How does a small protein hold a surface that offers both oily helices and a strand edge, with charged side chains scattered around them? The helices call for nonpolar packing, and the strand for backbone hydrogen bonds. This was the problem posed by the hydrogenase maturation factor HypA from Streptomycetaceae.

The target sequence: MHELSIALSVVEAVEEFAAGYPGERVEEVRLRVGALAGVEAEALDFSFAVVCEGTALAGARLAIEHVPAVVRCRPCEREFAVRPPLDLRCPACGGGSVECASGRELEIAAVVLGTAEGADEREVAGDVPSP

The starting design, a 64-residue minibinder: PPYRRFRSREEYRRYLREQVRRYRERRRRSGEAAAVEIRRITVRLLAGGRREFDLRIRIQPVPL

The structures and binding effects that follow may be plausible, but all were computed and none was measured. At the start, the binder laid its helix against the target's helices, ran an extended stretch along target residues 106 to 113, and rested its tail on the target's first helix.

## Positions 27 and 52

Should lysine be put in place of Arg27 and isoleucine in place of Glu52, the prediction ran, recognition of the target would continue about unaltered. In the binder's helix, Lys27 preserved the salt bridge to target Glu12. On a binder strand, Ile52 gave up the salt bridge to target Arg30 and the contact with Ala110, but still leaned on Val112. That bridge looked dispensable, and the starting design stayed.

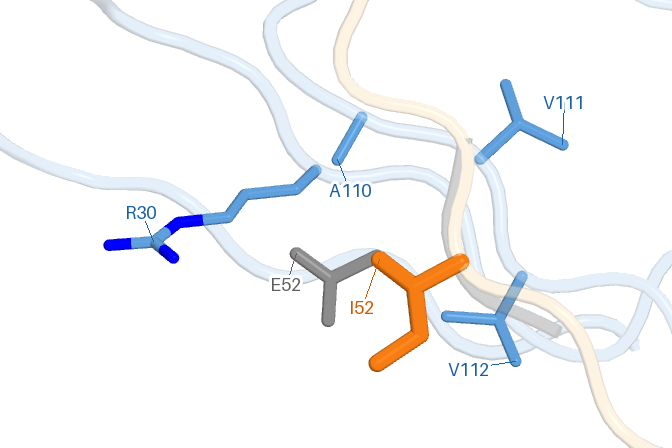
Isoleucine (orange) in place of Glu52 (gray), with target Arg30, Ala110, Val111 and Val112 in blue. Only one of the repeated predictions is pictured each time, with dashes for its possible hydrogen bonds; a bond that most other predictions lack is treated as absent in the text.

## Positions 55 and 59

When glutamine went in place of Leu55 and valine in place of Ile59, both in binder loops, predicted affinity fell. Leu55 had packed against target Phe17 and Val111; Gln55 left them for Ile108. Val59 lost only target Ser9, and both positions kept their backbone hydrogen bonds. The likelier cost was putting a polar amide where leucine had covered a hydrophobic patch. The mutant was dropped.

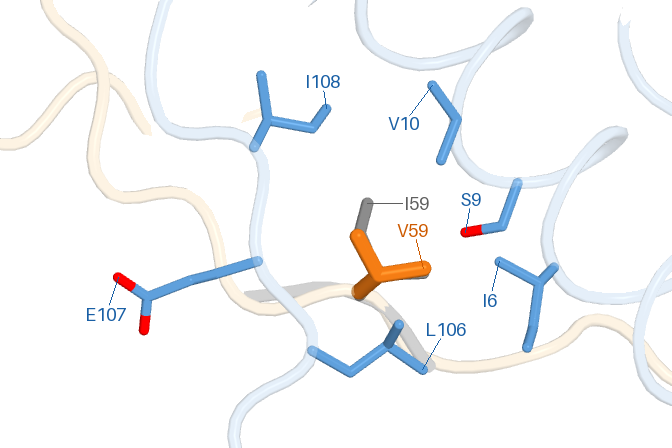
Valine in place of Ile59, near target Val10, Leu106 and Ile108.

## Positions 27 and 52 again

For the mutant with lysine in place of Arg27 and tryptophan in place of Glu52, the computed strength of binding persisted. Lys27 again paired with target Glu12. Trp52 lay across target Arg30, Ala110 and Val112, exchanging a salt bridge for broad packing without evident profit. The starting design remained the best design so far.

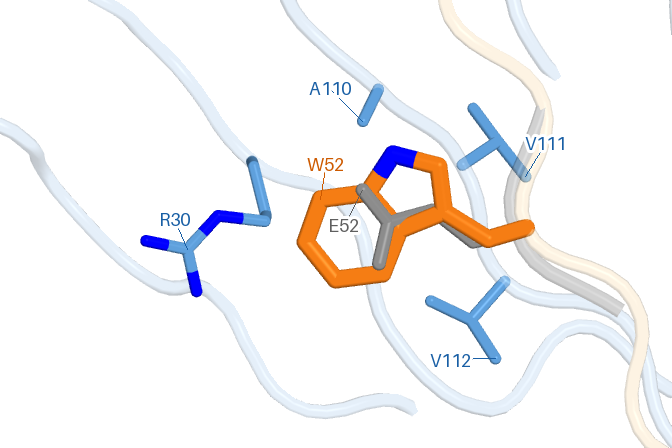
Tryptophan in place of Glu52, near target Arg30, Ala110 and Val112.

## Positions 27 and 50

With lysine in place of Arg27 and isoleucine in place of Arg50, recognition was predicted to deteriorate. Lys27 behaved as before, so suspicion fell on strand position 50. Arginine had reached target Glu27 and Gly114, whereas isoleucine only grazed Val112, Leu113 and Gly114. A short, oily side chain was probably a poor partner for that acidic spot, and the mutant was set aside.

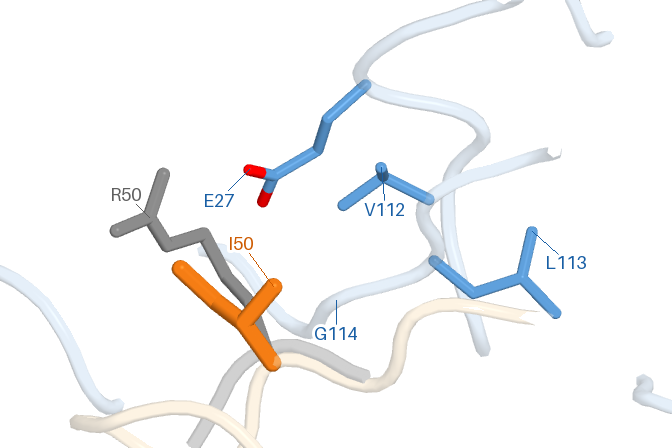
Isoleucine in place of Arg50, near target Glu27, Val112 and Gly114.

## Positions 34 and 58

When valine was put in place of Ala34 and proline in place of Arg58, modelled affinity rose. In a binder loop, Ala34 had hardly reached target Glu12 and Glu16, while the larger valine settled against Glu12. Pro58, like the arginine, merely brushed target Leu106 and Glu107, but its ring may have steadied the end of its strand. Next door, binder Ile59 traded target Ser9 for Ile6. Either mutation could have been responsible, and both were carried forward in the new best design so far.

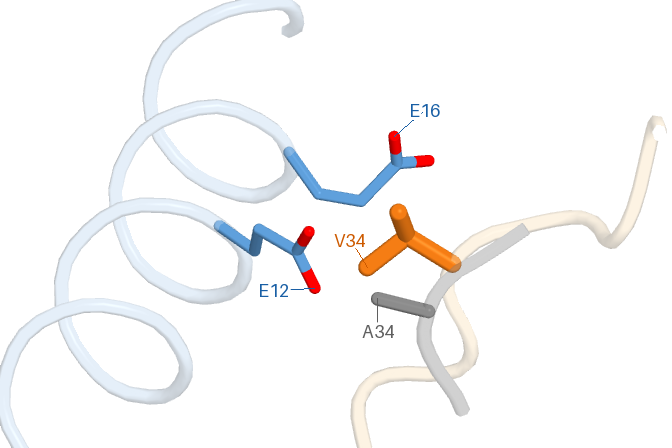
Valine in place of Ala34, near target Glu12 and Glu16.

## Positions 19 and 62

For the mutant with tryptophan in place of Gln19 and leucine in place of Val62, the predicted strength of binding shrank sharply. On the helix, Trp19 added target Leu8 to the existing contact with Leu4. In the tail, Leu62 kept its backbone hydrogen bonds to target Ser5 but no longer packed against it. Meanwhile binder Leu16 lost target Leu4, and binder Tyr23 lost target Glu12. The extra bulk may have crowded a snug interface. Neither mutation was kept.

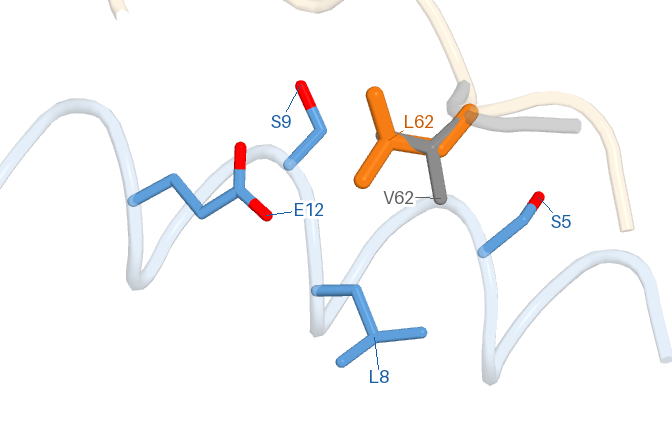
Leucine in place of Val62, near target Ser5, Leu8 and Ser9.

## Positions 3 and 59

Should tryptophan stand in place of Tyr3 and valine in place of Ile59, recognition was expected to continue much the same. Near the binder's amino terminus, Trp3 reached target Phe46, where tyrosine had made no lasting contact. Val59 lost target Ile6 but held Val10, Leu106, Glu107 and Ile108. This apparent tolerance of valine pointed further toward Gln55 as the earlier liability. The best design so far was unchanged.

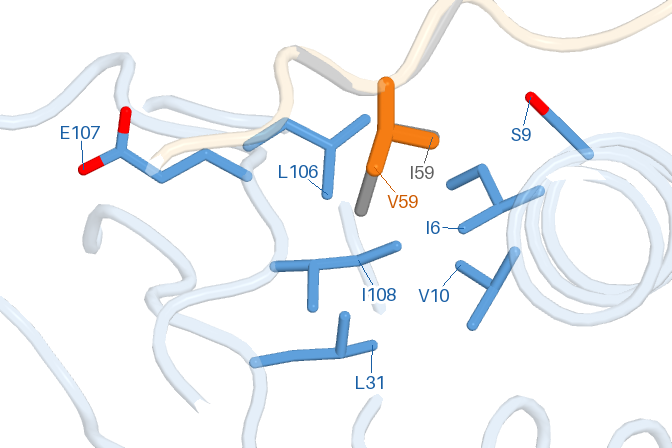
Valine in place of Ile59, with target Ile6, Val10, Leu106 and Ile108.

## Positions 23 and 51

When leucine was put in place of Tyr23 and lysine in place of Arg51, predicted affinity fell steeply. Lys51 retained the strand's salt bridge to target Glu24 and backbone bond to Leu113. On the helix, Tyr23 had packed against target Leu8 and Glu12 while hydrogen bonding to the latter. Leucine, lacking both ring and hydroxyl, kept only Leu8, and neighboring contacts shifted. Losing the tyrosine seemed the more probable cause, and the pair was discarded.

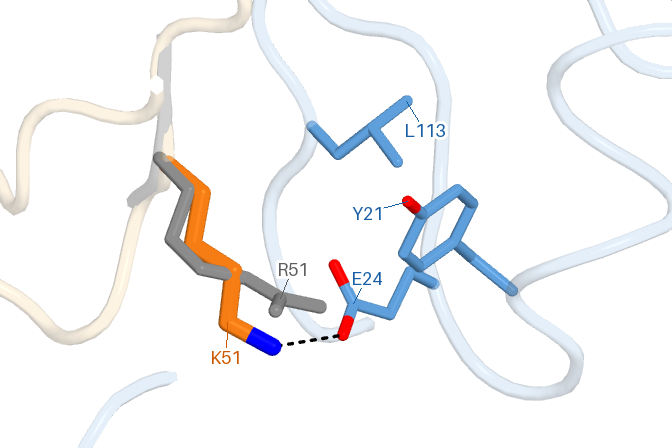
Lysine in place of Arg51, near target Tyr21, Glu24 and Leu113.

## Positions 47 and 57

For the mutant with methionine in place of Ala47 and proline in place of Ile57, the computed strength of binding shrank greatly. Strand position 47 had no stable target contact either way. Pro57 still packed on target Ile108 and kept a backbone bond to it, but binder Arg56 lost its salt bridge to target Glu107, and binder Ile59 left target Ile6. Proline has no amide hydrogen and restricts the backbone, so here it may have distorted the paired strand. The mutant went no further.

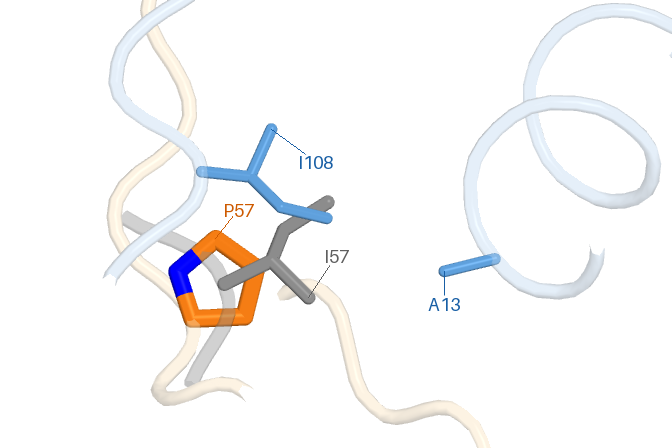
Proline in place of Ile57, near target Ala13 and Ile108.

## Positions 52 and 59

With leucine in place of Glu52 and valine in place of Ile59, recognition was predicted to continue about unaltered. Leu52 surrendered the bridge to target Arg30 and packed on Ala110 as well as Val112. Val59 again lost only target Ile6. Both positions seemed accommodating, but neither mutation was adopted.

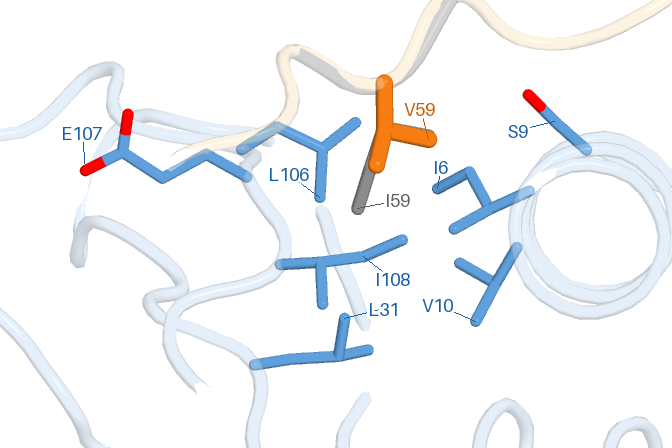
Valine in place of Ile59, beside target Ile6, Val10 and Leu106.

## Positions 17 and 53

When glutamine went in place of Arg17 and tryptophan in place of Phe53, modelled affinity held. On the helix, Gln17 turned a salt bridge with target Glu53 into a hydrogen bond. The binder's Trp53 packed on target Phe17, Tyr21 and Leu113 and kept its backbone bond to Val111, just as phenylalanine had. That patch apparently accepted either ring, and the best design so far stood.

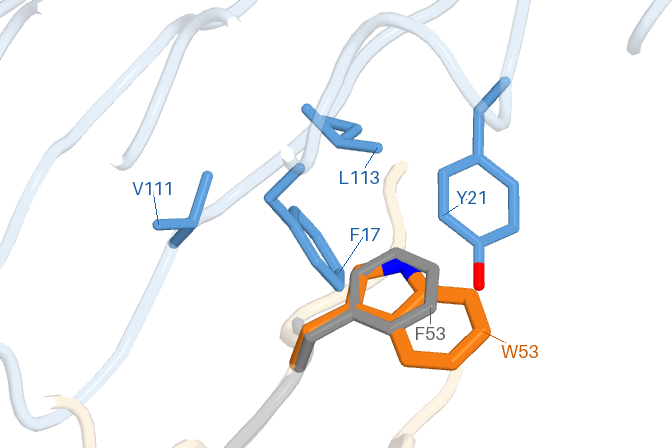
Tryptophan in place of Phe53, near target Phe17, Tyr21 and Leu113.

## Positions 4 and 50

For the mutant with valine in place of Arg4 and glutamine in place of Arg50, the expected strength of binding persisted. Loop position 4 made no steady contact before or after. Arg50 had by now formed a salt bridge with target Glu27; Gln50 hydrogen bonded to it instead and packed on Val112. Set beside the isoleucine mutant, this suggested that polarity and reach mattered more than charge. Nothing was carried forward.

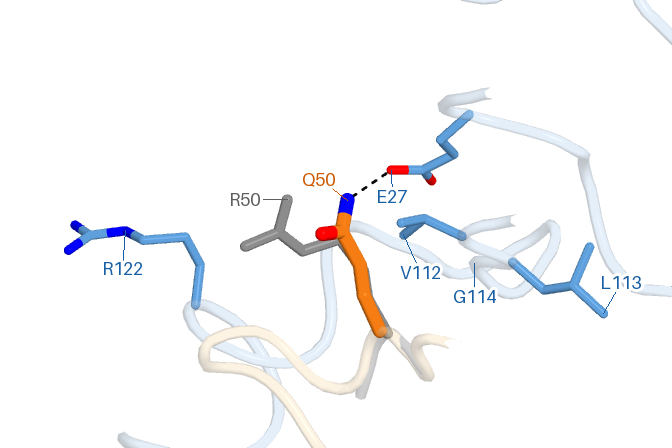
Glutamine in place of Arg50, near target Glu27 and Val112.

## Positions 12 and 24

Should proline be put in place of Tyr12 and glycine in place of Arg24, the prediction ran, recognition would deteriorate severely. Pro12 still touched target Phe46, but Gly24 could not supply arginine's hydrogen bond to the backbone of target Val51. Both mutations lay in the binder's helix, and both residues tend to destabilize helices, so the damage may have been structural too. They were not retained.

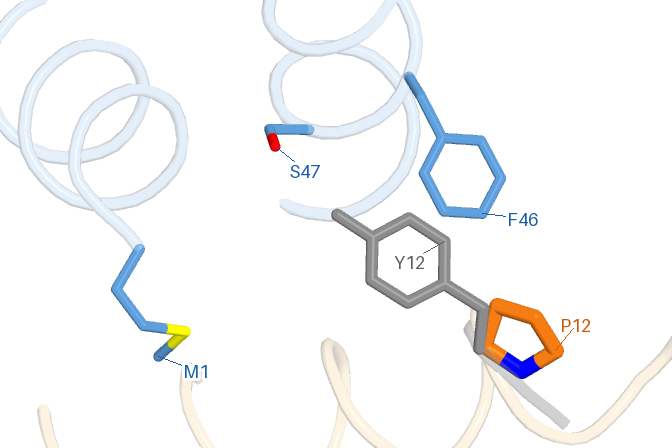
Proline in place of Tyr12, near target Met1, Phe46 and Ser47.

## Positions 41 and 49

When methionine was put in place of Ile41 and asparagine in place of Gly49, predicted affinity rose. Neither of these loop positions had held a steady contact. Met41 now packed on target Phe17, its long, flexible side chain suiting an aromatic face, while Asn49 skimmed target Leu113, Gly114 and Thr115. The methionine contact offered the readier explanation, though the two were never separated. This mutant became the best design so far.

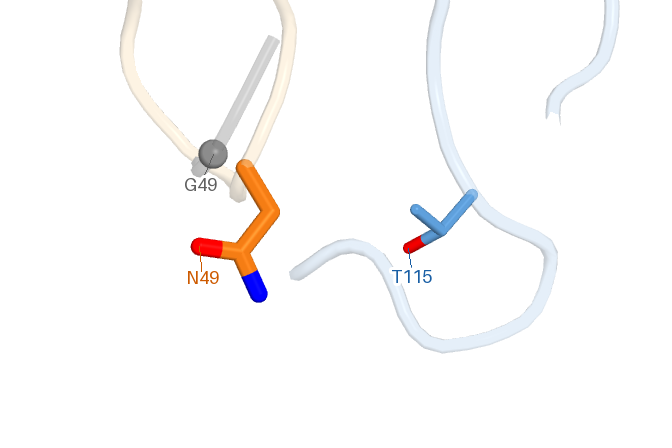
Asparagine in place of Gly49, near target Thr115.

## Positions 52 and 58

For the mutant with glutamine in place of Glu52 and arginine in place of Pro58, the modelled strength of binding persisted. Gln52 lost the bridge to target Arg30 and gained Ala110. The restored Arg58 touched target Leu106 and Glu107 as lightly as proline had, though nearby contacts reshuffled. Proline therefore seemed inessential, hinting that Val34 had mattered more in the earlier gain. The best design so far kept its place.

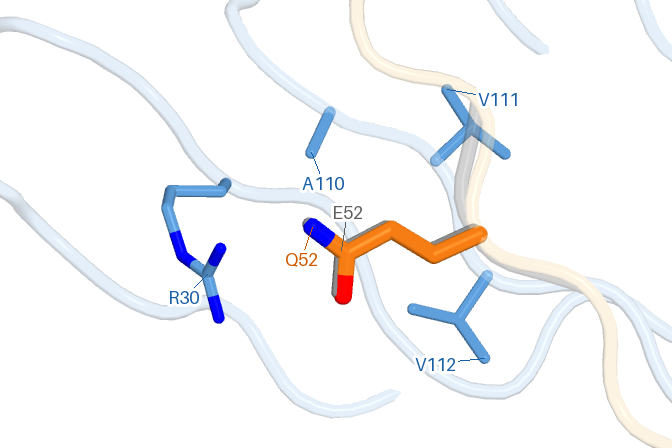
Glutamine in place of Glu52, near target Arg30, Ala110 and Val112.

## Positions 16 and 58

With proline in place of Leu16 and aspartate in place of Pro58, recognition was predicted to deteriorate. Leu16 had bridged target Leu4, Phe46 and Val50; proline kept only Phe46, and other helix residues slipped off target Met1 and Phe46. Asp58 also brought a negative charge close to target Glu107. A disturbed helix, repulsion or both could have accounted for the loss, and the mutant was dropped.

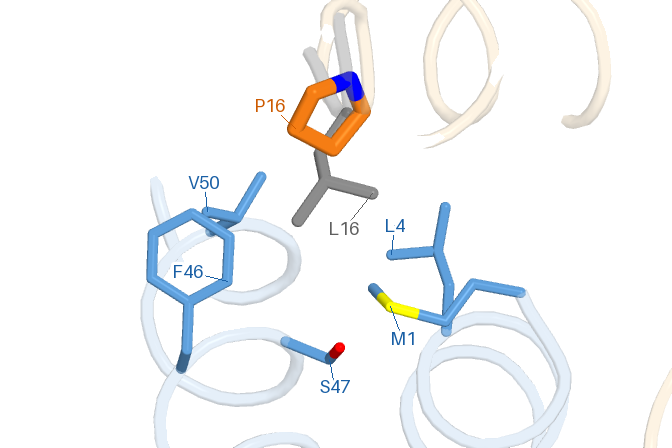
Proline in place of Leu16, near target Leu4, Phe46 and Val50.

## What the target asked of a binder

The best design overall, predicted to bind better than the start and with a confidently modelled interface, carried Val34, Met41, Asn49 and Pro58: PPYRRFRSREEYRRYLREQVRRYRERRRRSGEAVAVEIRRMTVRLLAGNRREFDLRIPIQPVPL

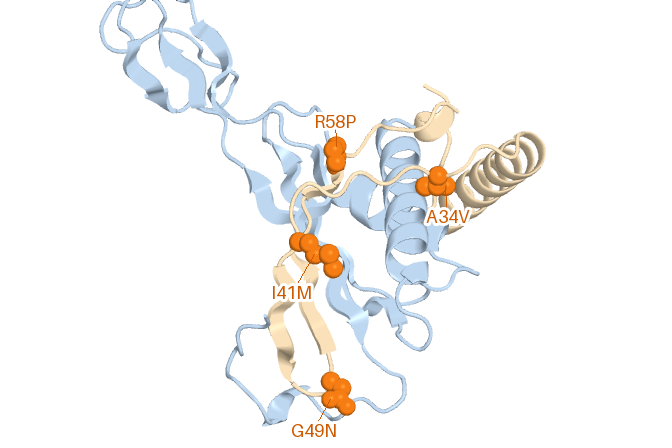
The final complex, with the target pale blue, the binder pale orange and the side chains changed from the start as orange spheres.

Since mutations came in pairs, lessons about single positions remained inferences. On the binder's helix, the predictions favored leucine at 16 against target Leu4, Phe46 and Val50, tyrosine at 23 against target Leu8 and Glu12, and arginine at 24 reaching the target backbone. Along the strand edge, they favored intact backbone pairing, with an aromatic ring at binder position 53 and aliphatic side chains at 55, 57 and 59. The gains came with added nonpolar packing from binder loop positions 34 and 41 onto target Glu12 and Phe17.

Binder positions 17 and 50 accepted either arginine or glutamine opposite target glutamates, 27 took either positive side chain, and 52 tolerated everything tried. The predictions disfavored proline or glycine within the helix, proline at 57, added bulk at 19 and 62 together, a polar residue at 55, a short hydrophobe at 50, and possibly an acid facing target Glu107.